Side-chain swaps in a minibinder against a DUF7768 domain-containing protein

Target, a DUF7768 domain-containing protein: MKLCYIAGPYRAECALKTSRNVSRAEQMGKRLTLERPEWFPVIPHKNTELWDFDGGLRNVQPEYYLSGTLEVMRRCDAVLVLPDYRRSSGTLAEIAEAERLGIPVYYSVGSIPHGD

Starting binder: MKLNLTLEQKRDAVIEIRKVIDPVVARAFADFEASKSGDAEAVFAAAMDDFDKVLDVLQEILLDN

The predicted pose of the binder on its target:
């Protein structure tokens, strides 16, 4: 089983648009599962979803989340990038790191190799 | 008019609104996949732009307080 990191915008200008970004990432992960079942989606957006509504976490620095998700990405076998990534500095940083490490980067589910 | 929700109530509102967000996102993906021309990206963007305006209104009423 290979791991595919779903890269795309997370934080937006407001909570509802952040939730929309989570929905996009989750649905792409589900599509990957249906069309490329030898790949397992890793969806960082779901890992910390709704943490903005936990007051005990208000002082956690953005760098913690960026560093943590980047470490998760390094452990994956490929990256699948969502269509609206160009406005996301976090996603652009993930793409750059994946390319530096030689981790394959895909921009559509159809471009991801089938398993045997 | 802005409501004065607690943090927990705001969280619950986002969870409920997500139930509407999901099918809208799903339809946008379906329209994108069905369009096999250079218009596909424009169709996707246009559908999401109108919905984002609705989200701005809901955000202001329910969450910006």
């Amino acid at each position: 089983m290979k791991l595919c990191y779903i890269a795309g915008p997370y934080r937006a200008e407001c909570a509802l648009k952040t939730s929309r970004n989570v929905s996009r990432a989750e649905q792409m992960g589900k599509r990957l599962t249906l069309e490329r079942p030898e790949w397992f989606p890793v969806i960082p957006h779901k890992n910390t979803e709704l943490w903005d509504f936990d007051g005990g976490l208000r002082n956690v620095q953005p760098e913690y989340y960026l560093s943590g998700t980047l470490e998760v990405m390094r452990r994956c076998d490929a990256v699948l990038v969502l269509p609206d990534y160009r406005r996301s500095s976090g996603t652009l940083a993930e793409i750059a790191e994946a390319e530096r490490l030689g981790i394959p980067v895909y921009y559509s589910v159809g471009s991801i190799p089938h398993g045997d | 008019m802005k409501l004065n929700l607690t943090l927990e109530q705001k969280r619950d509102a986002v969870i409920e609104i997500r139930k509407v967000i999901d099918p809208v996102v799903a339809r946008a993906f379906a329209d994108f996949e069905a369009s096999k021309s250079g218009d596909a990206e424009a169709v996707f963007a246009a559908a999401m732009d109108d919905f984002d305006k609705v989200l701005d209104v809901l955000q202001e009423i329910l969450l910006d307080n």

All structures and effects on binding described here come from computer prediction, not from laboratory measurement.

Problem: Is the binder mutant Phe51 to Leu predicted to bind less well than its parent sequence, the starting binder?

Solution: No, it is predicted to bind better, and it becomes the parent sequence. On helix 2, Phe51 has no steady target contact, whereas leucine rests against target Arg20. The smaller side chain may fit better beside that arginine.

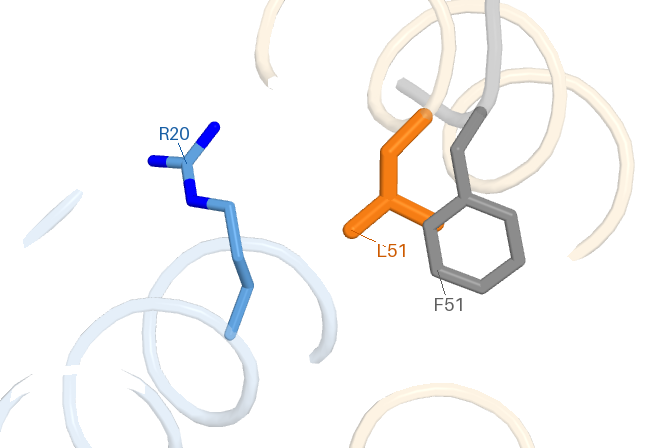
Phe51 to Leu beside target Arg20, with the old side chain gray, the new one orange and target residues blue. These views use one predicted model apiece and draw its polar contacts as dashes; the text goes by what most predictions agree on, which may be fewer bonds.

Problem: How does Arg18 to Gly alter the binder's predicted recognition of the target?

Solution: Recognition worsens, so Arg18 stays. From helix 1, arginine forms salt bridges with target Glu26 and Glu49 and lies against Val22 and Ser23. Glycine only grazes target Ser19, and the lost charge pairs probably account for the decline.

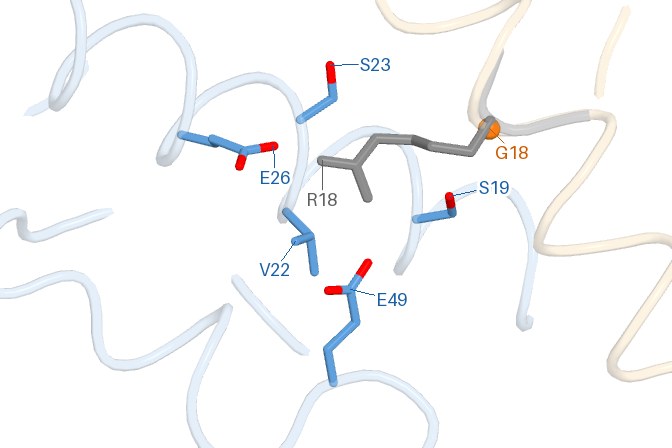
Arg18 to Gly with target Ser19, Val22, Ser23, Glu26 and Glu49.

Problem: What verdict would you give Asp22 to Asn for binding the target?

Solution: Neutral; predicted binding is flat, and the swap is dropped. This helix 1 position keeps its hydrogen bond to target Ser23. Relief of repulsion from target Glu26 may offset a lost backbone hydrogen bond with Gln27.

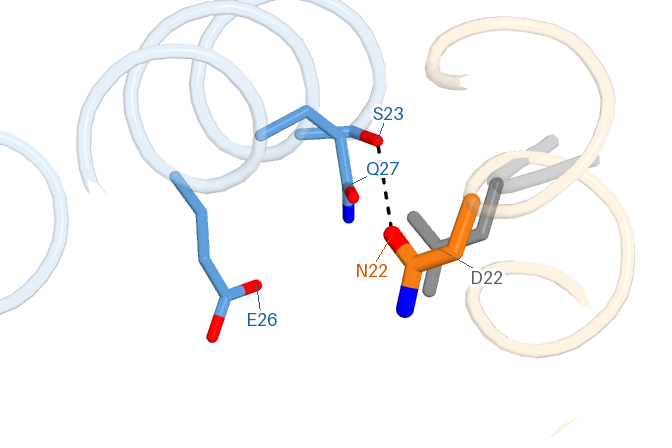
Asp22 to Asn with target Ser23, Glu26 and Gln27.

Problem: Does the Ile15 to Val mutant bind less well than the parent sequence?

Solution: No, it is predicted to bind about as well, and Ile15 stays. One carbon shorter, valine scarcely reaches target Leu50 from helix 1, suggesting that isoleucine's contact there contributes little.

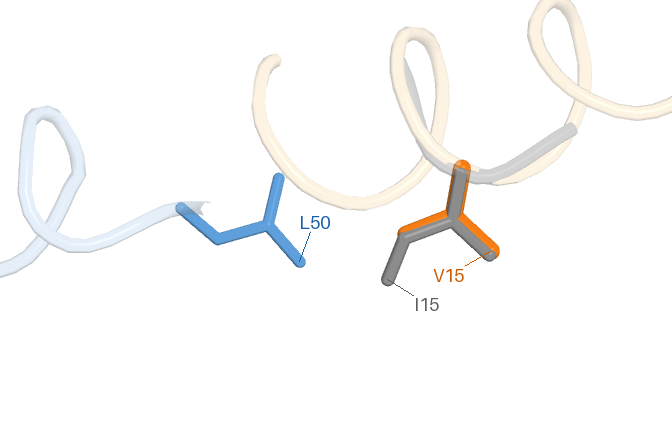
Ile15 to Val beside target Leu50.

Problem: How do Phe32 to Leu and Asp52 to Val together alter recognition?

Solution: Predicted recognition worsens sharply, and neither is kept. In the parent sequence, Phe32 on helix 1 touches target Pro83, while Asp52 on helix 2 meets target Lys17 and forms a salt bridge with Arg20. The mutant cannot be placed reliably. Removing an acid from this basic patch is a plausible cause, but neither swap is tested alone.

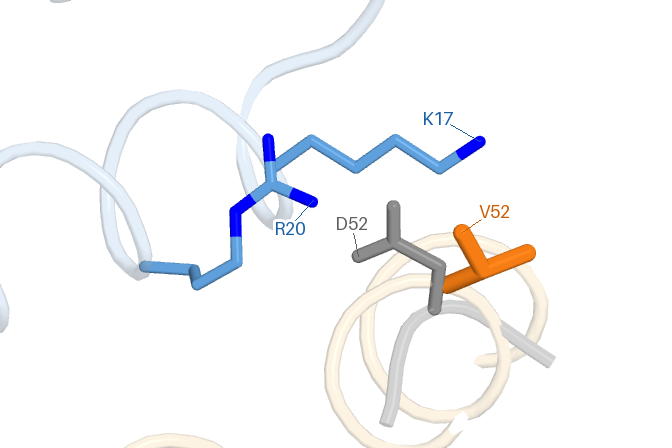
Asp52 to Val, overlaid on the parent's pose, with target Lys17 and Arg20.

Problem: What verdict would you give Val14 to Ala with Leu63 to Ile?

Solution: Neutral; computed binding is flat, and the parent sequence stands. On helix 1, alanine keeps target Phe53 but gives up Leu16 and Leu50. On helix 2, Ile63 keeps target Leu16 and adds Phe53, possibly compensating.

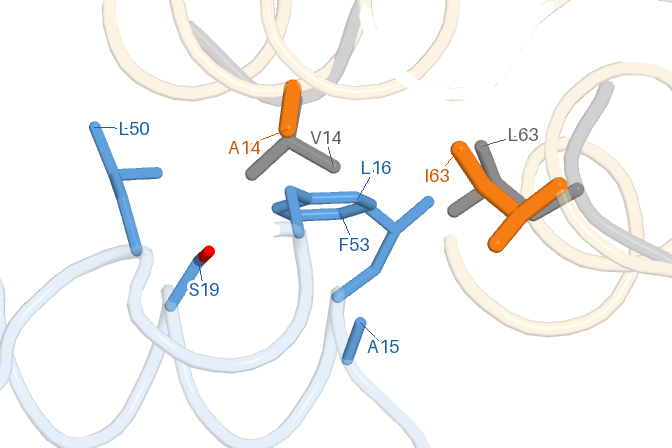
Val14 to Ala and Leu63 to Ile with target Leu16, Leu50 and Phe53.

Problem: Does the Val25 to Ser mutant bind less well than the parent sequence?

Solution: Yes, less well in the prediction, so Val25 stays. Valine on helix 1 nestles against target Ser23, Arg24 and Gln27. Serine adds a hydrogen bond to Ser23 but loses Gln27, and the salt bridge from binder Glu33 to target Arg31 disappears. Nonpolar packing seems worth more here than the new bond.

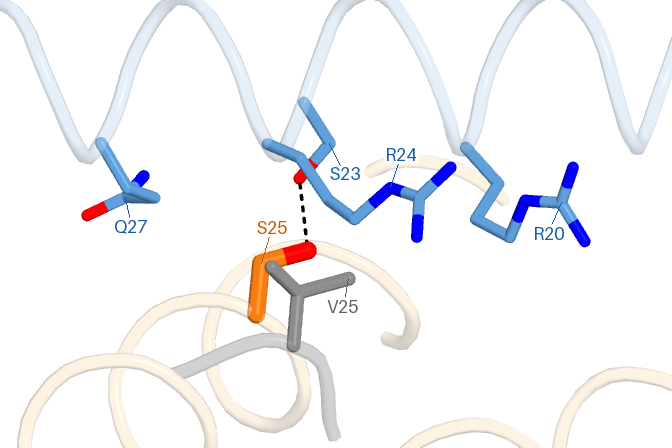
Val25 to Ser with target Arg20, Ser23, Arg24 and Gln27.

Problem: How do Leu7 to Val and Leu63 to Tyr together alter recognition?

Solution: Modelled recognition worsens, and both are dropped. Val7 on helix 1 nearly loses target Phe53, while Tyr63 still meets target Leu16. Binder Lys10 and Val14 also lose contacts on this hydrophobic patch, which may explain the decline, though either swap could be responsible.

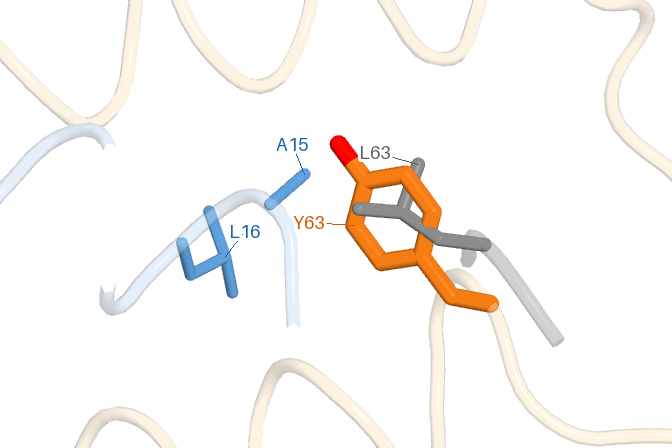
Leu63 to Tyr with target Ala15 and Leu16.

Problem: What verdict would you give Leu58 to Phe?

Solution: Neutral; predicted binding is flat, and Leu58 stays. Either side chain merely brushes target Leu16 from helix 2, so the ring apparently has little to add.

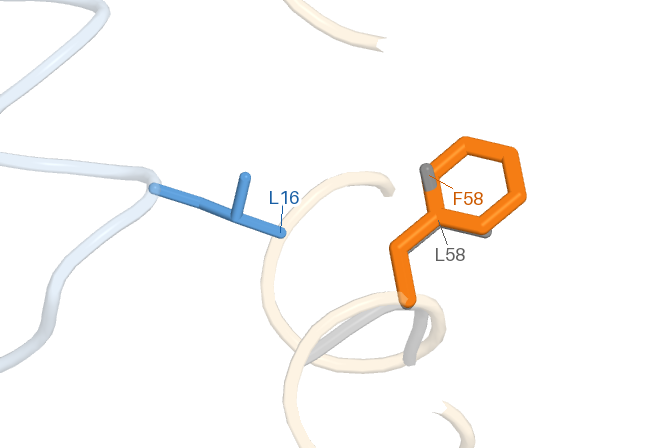
Leu58 to Phe near target Leu16.

Problem: Does the mutant with Arg11 to Tyr and Val25 to Trp bind less well than the parent sequence?

Solution: Yes, far less well by prediction, and neither helix 1 swap is kept. Arg11 ordinarily touches target Phe53, and Val25 sits against target Ser23, Arg24 and Gln27. No dependable arrangement emerges for the mutant. Tryptophan may be too bulky for valine's place, although tyrosine could share the blame.

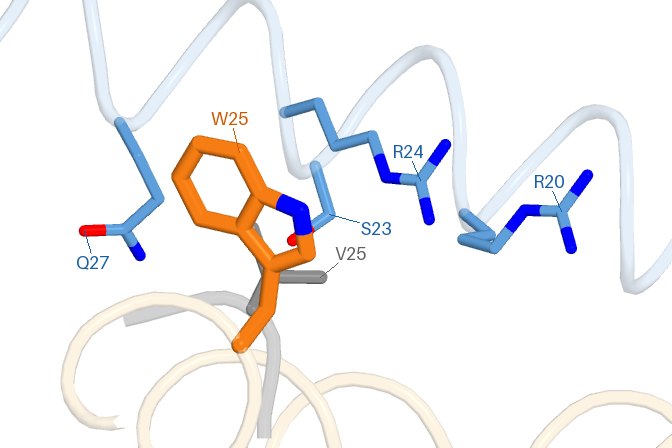
Val25 to Trp with target Arg20, Ser23, Arg24 and Gln27.

Problem: How does Arg11 to Leu alter recognition?

Solution: Predicted recognition is essentially unchanged, so Arg11 stays. Leucine retains target Phe53 and adds Leu50, but binder Lys10 and Val14 lose those respective partners. Hydrophobic contact seems simply to be redistributed.

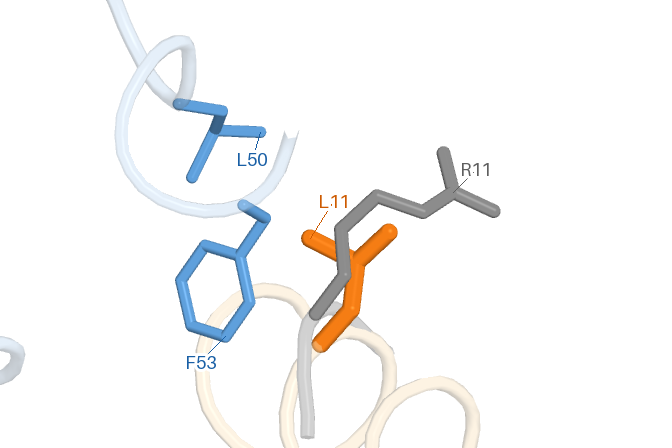
Arg11 to Leu with target Leu50 and Phe53.

Problem: What verdict would you give Leu55 to Trp?

Solution: Unfavourable; predicted binding falls steeply, and Leu55 stays. Leucine on helix 2 contacts target Leu16 and Lys17, whereas tryptophan contacts Leu16 and Arg20. Binder Ile21 loses target Arg20 and binder Val14 loses target Leu50. Despite some new contacts elsewhere, the large ring appears to disturb how helix 1 sits.

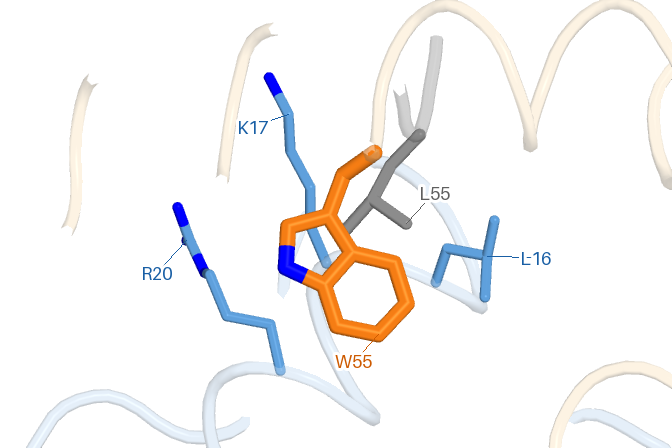
Leu55 to Trp with target Leu16, Lys17 and Arg20.

Problem: Does the Gln59 to Met mutant bind less well than the parent sequence?

Solution: Yes, it is expected to bind less well and is dropped. Glutamine on helix 2 hydrogen bonds to the backbone of target Ala15 and Leu16. Methionine preserves a contact with target Cys14 but lacks the amide for those bonds, the likely cost.

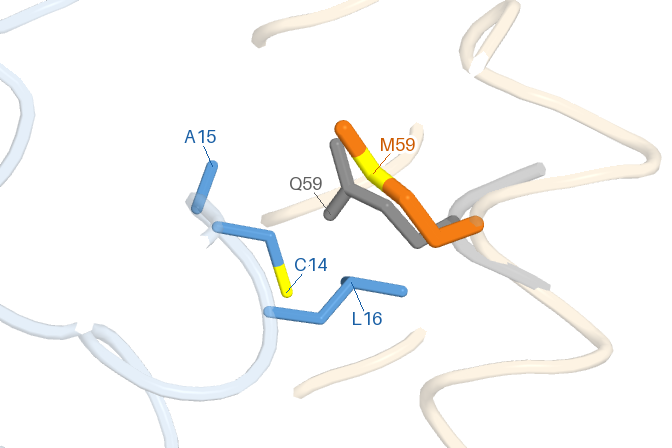
Gln59 to Met with target Cys14, Ala15 and Leu16.

Problem: How do Arg27 to Lys and Leu62 to Tyr together alter recognition?

Solution: Predicted recognition improves, and both join Leu51 in the parent sequence. Neither position 27 on helix 1 nor 62 on helix 2 steadily touches the target, before or after. Binder Arg11 gains target Leu50, and binder Asp22 no longer sits close to target Glu26, but these indirect shifts do not clearly explain the gain or single out either swap.

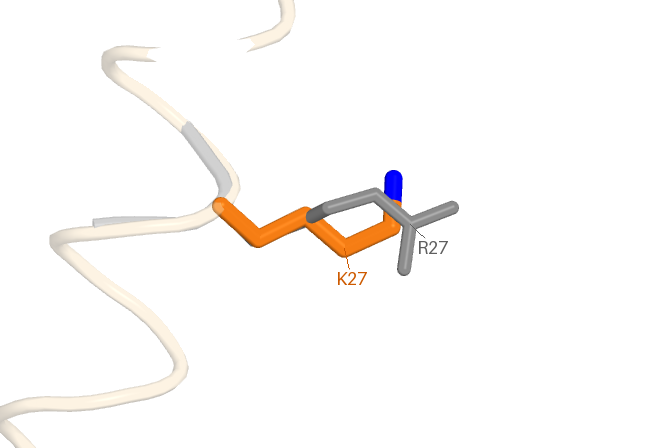
Arg27 to Lys, with no target residue near enough to draw.

Problem: What verdict would you give Leu7 to Trp with Val14 to Phe?

Solution: Unfavourable; computed binding goes down, and both are dropped. Trp7 keeps target Phe53, and Phe14 adds target Ala15 and Ser19 to valine's partners. However, binder Lys10 and Arg11 lose contacts, and binder Asp22 and Glu41 approach the target acids Glu26 and Asp84. The combined bulk may shift the binder.

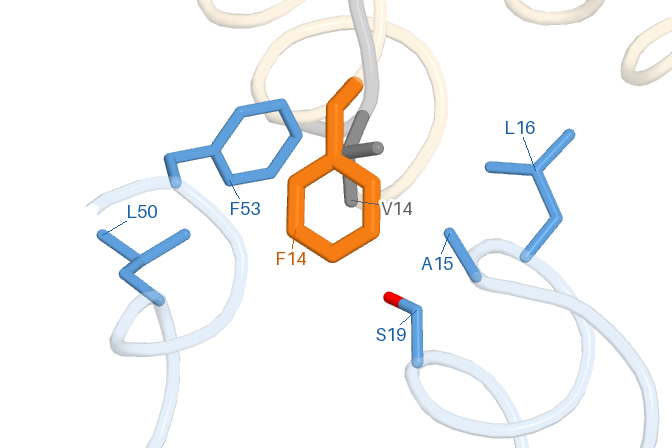
Val14 to Phe with target Ala15, Leu16, Ser19, Leu50 and Phe53.

Problem: Does the Arg18 to Tyr mutant bind less well than the parent sequence?

Solution: Yes, predicted binding is much poorer, and Arg18 stays. The mutant has no trustworthy placement on the target. Tyrosine, like glycine, cannot form salt bridges with target Glu26 and Glu49, and its rigid ring may also fit badly.

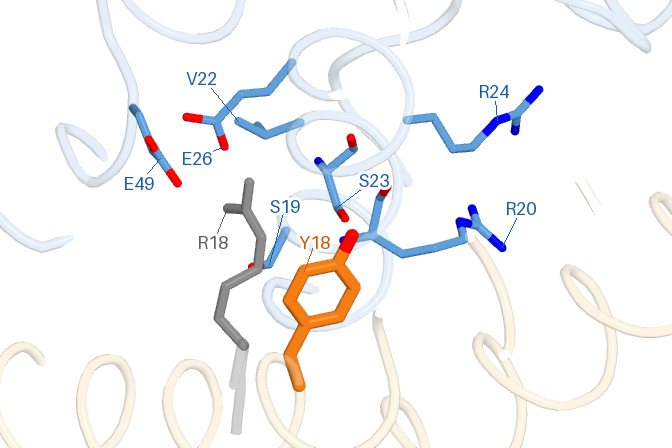
Arg18 to Tyr, overlaid on the parent's pose, with target Val22, Ser23, Glu26 and Glu49.

Problem: How do Glu41 to Arg and Asp52 to Gln together alter recognition?

Solution: Modelled recognition worsens greatly, so both helix 2 acids stay. Glu41 normally pairs with target Arg86, and Asp52 with target Arg20. The mutant's position is uncertain, but reversing one charge and neutralising the other presumably breaks both salt bridges. Their separate costs are unknown.

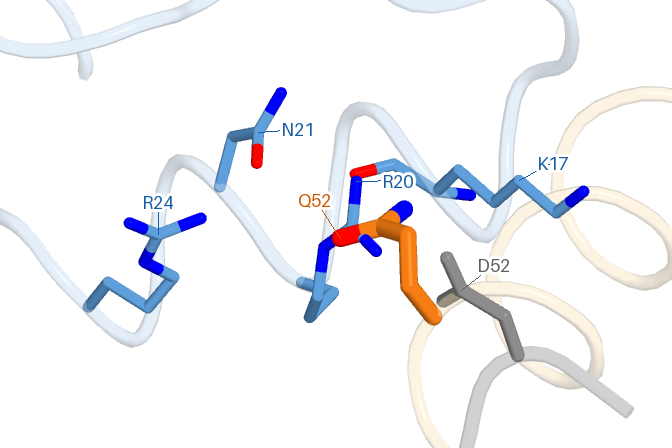
Asp52 to Gln, overlaid on the parent's pose, with target Lys17, Arg20, Asn21 and Arg24.

Problem: What verdict would you give Phe29 to Leu?

Solution: Favourable; predicted binding goes up, and Leu29 enters the parent sequence. On helix 1, leucine keeps target Gln27, Met28 and Pro83 but releases Arg24. Target Gln27 gains contact with binder Ala26, and its backbone hydrogen bond with binder Asp22 gives way to a side-chain one. The smaller residue may let the helix settle better, even though binder Glu33 loses its salt bridge and Leu51 its target contact.

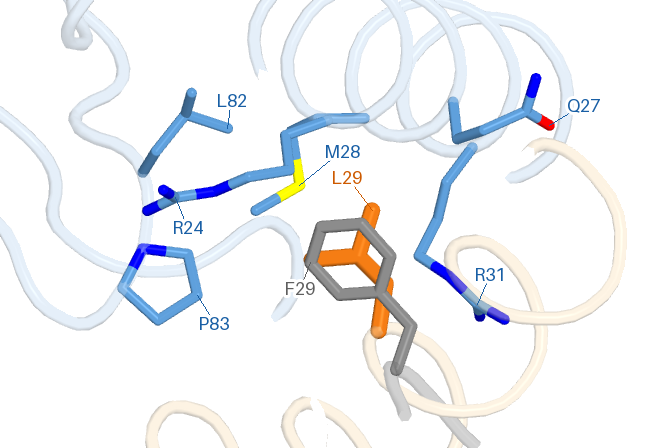
Phe29 to Leu with target Arg24, Gln27, Met28 and Pro83.

Problem: Does the Arg11 to Lys mutant bind less well than the parent sequence?

Solution: No, about as well by prediction, and Arg11 stays. Lysine keeps the charge and touches target Leu50 as well as Phe53, while binder Lys10 and Val14 each lose a contact. As with leucine here, the changes seem to cancel.

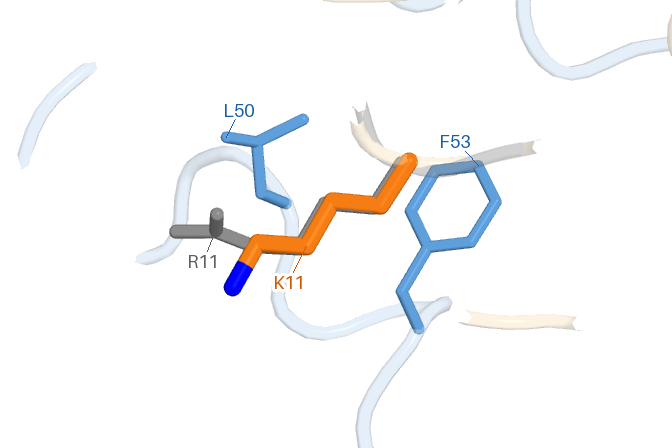
Arg11 to Lys with target Leu50 and Phe53.

The best design overall combines Phe51 to Leu, Arg27 to Lys, Leu62 to Tyr and Phe29 to Leu. It is predicted to bind far better than the starting binder, with a confidently modelled interface.

Final binder: MKLNLTLEQKRDAVIEIRKVIDPVVAKALADFEASKSGDAEAVFAAAMDDLDKVLDVLQEIYLDN

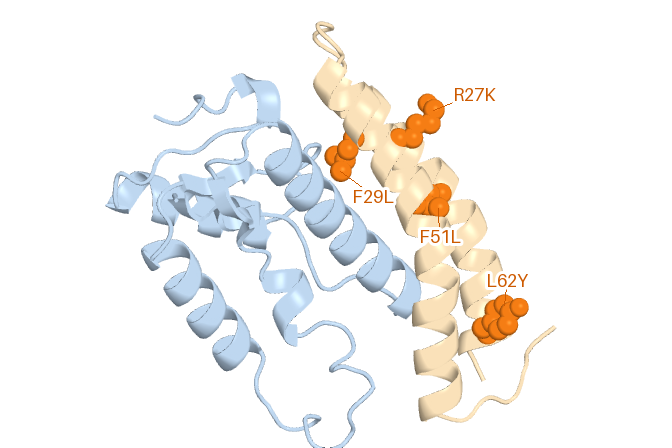
The final complex, with the target pale blue, the binder pale orange and side chains that differ from the start as orange spheres.

Against this target, the predictions favour matched charges. The clearest case is binder Arg18 facing target Glu26 and Glu49. Acids at binder positions 52 and 41, facing target Arg20 and Arg86, also appear valuable, though that evidence comes from paired swaps. Glutamine suits binder position 59, where its amide reaches the target backbone.

For packing, the predictions favour modest nonpolar side chains on the binder: Val25 and Leu29 around target Gln27, Leu55 on target Leu16, and leucine at 51. Binder Lys27 and Tyr62 help as a pair for unclear reasons, while positions 11, 15, 22 and 58 tolerate some change. The swaps to avoid are those that remove the key charges or the amide at 59, put serine at 25, or introduce a large ring at 55 and possibly at 7, 14 or 25.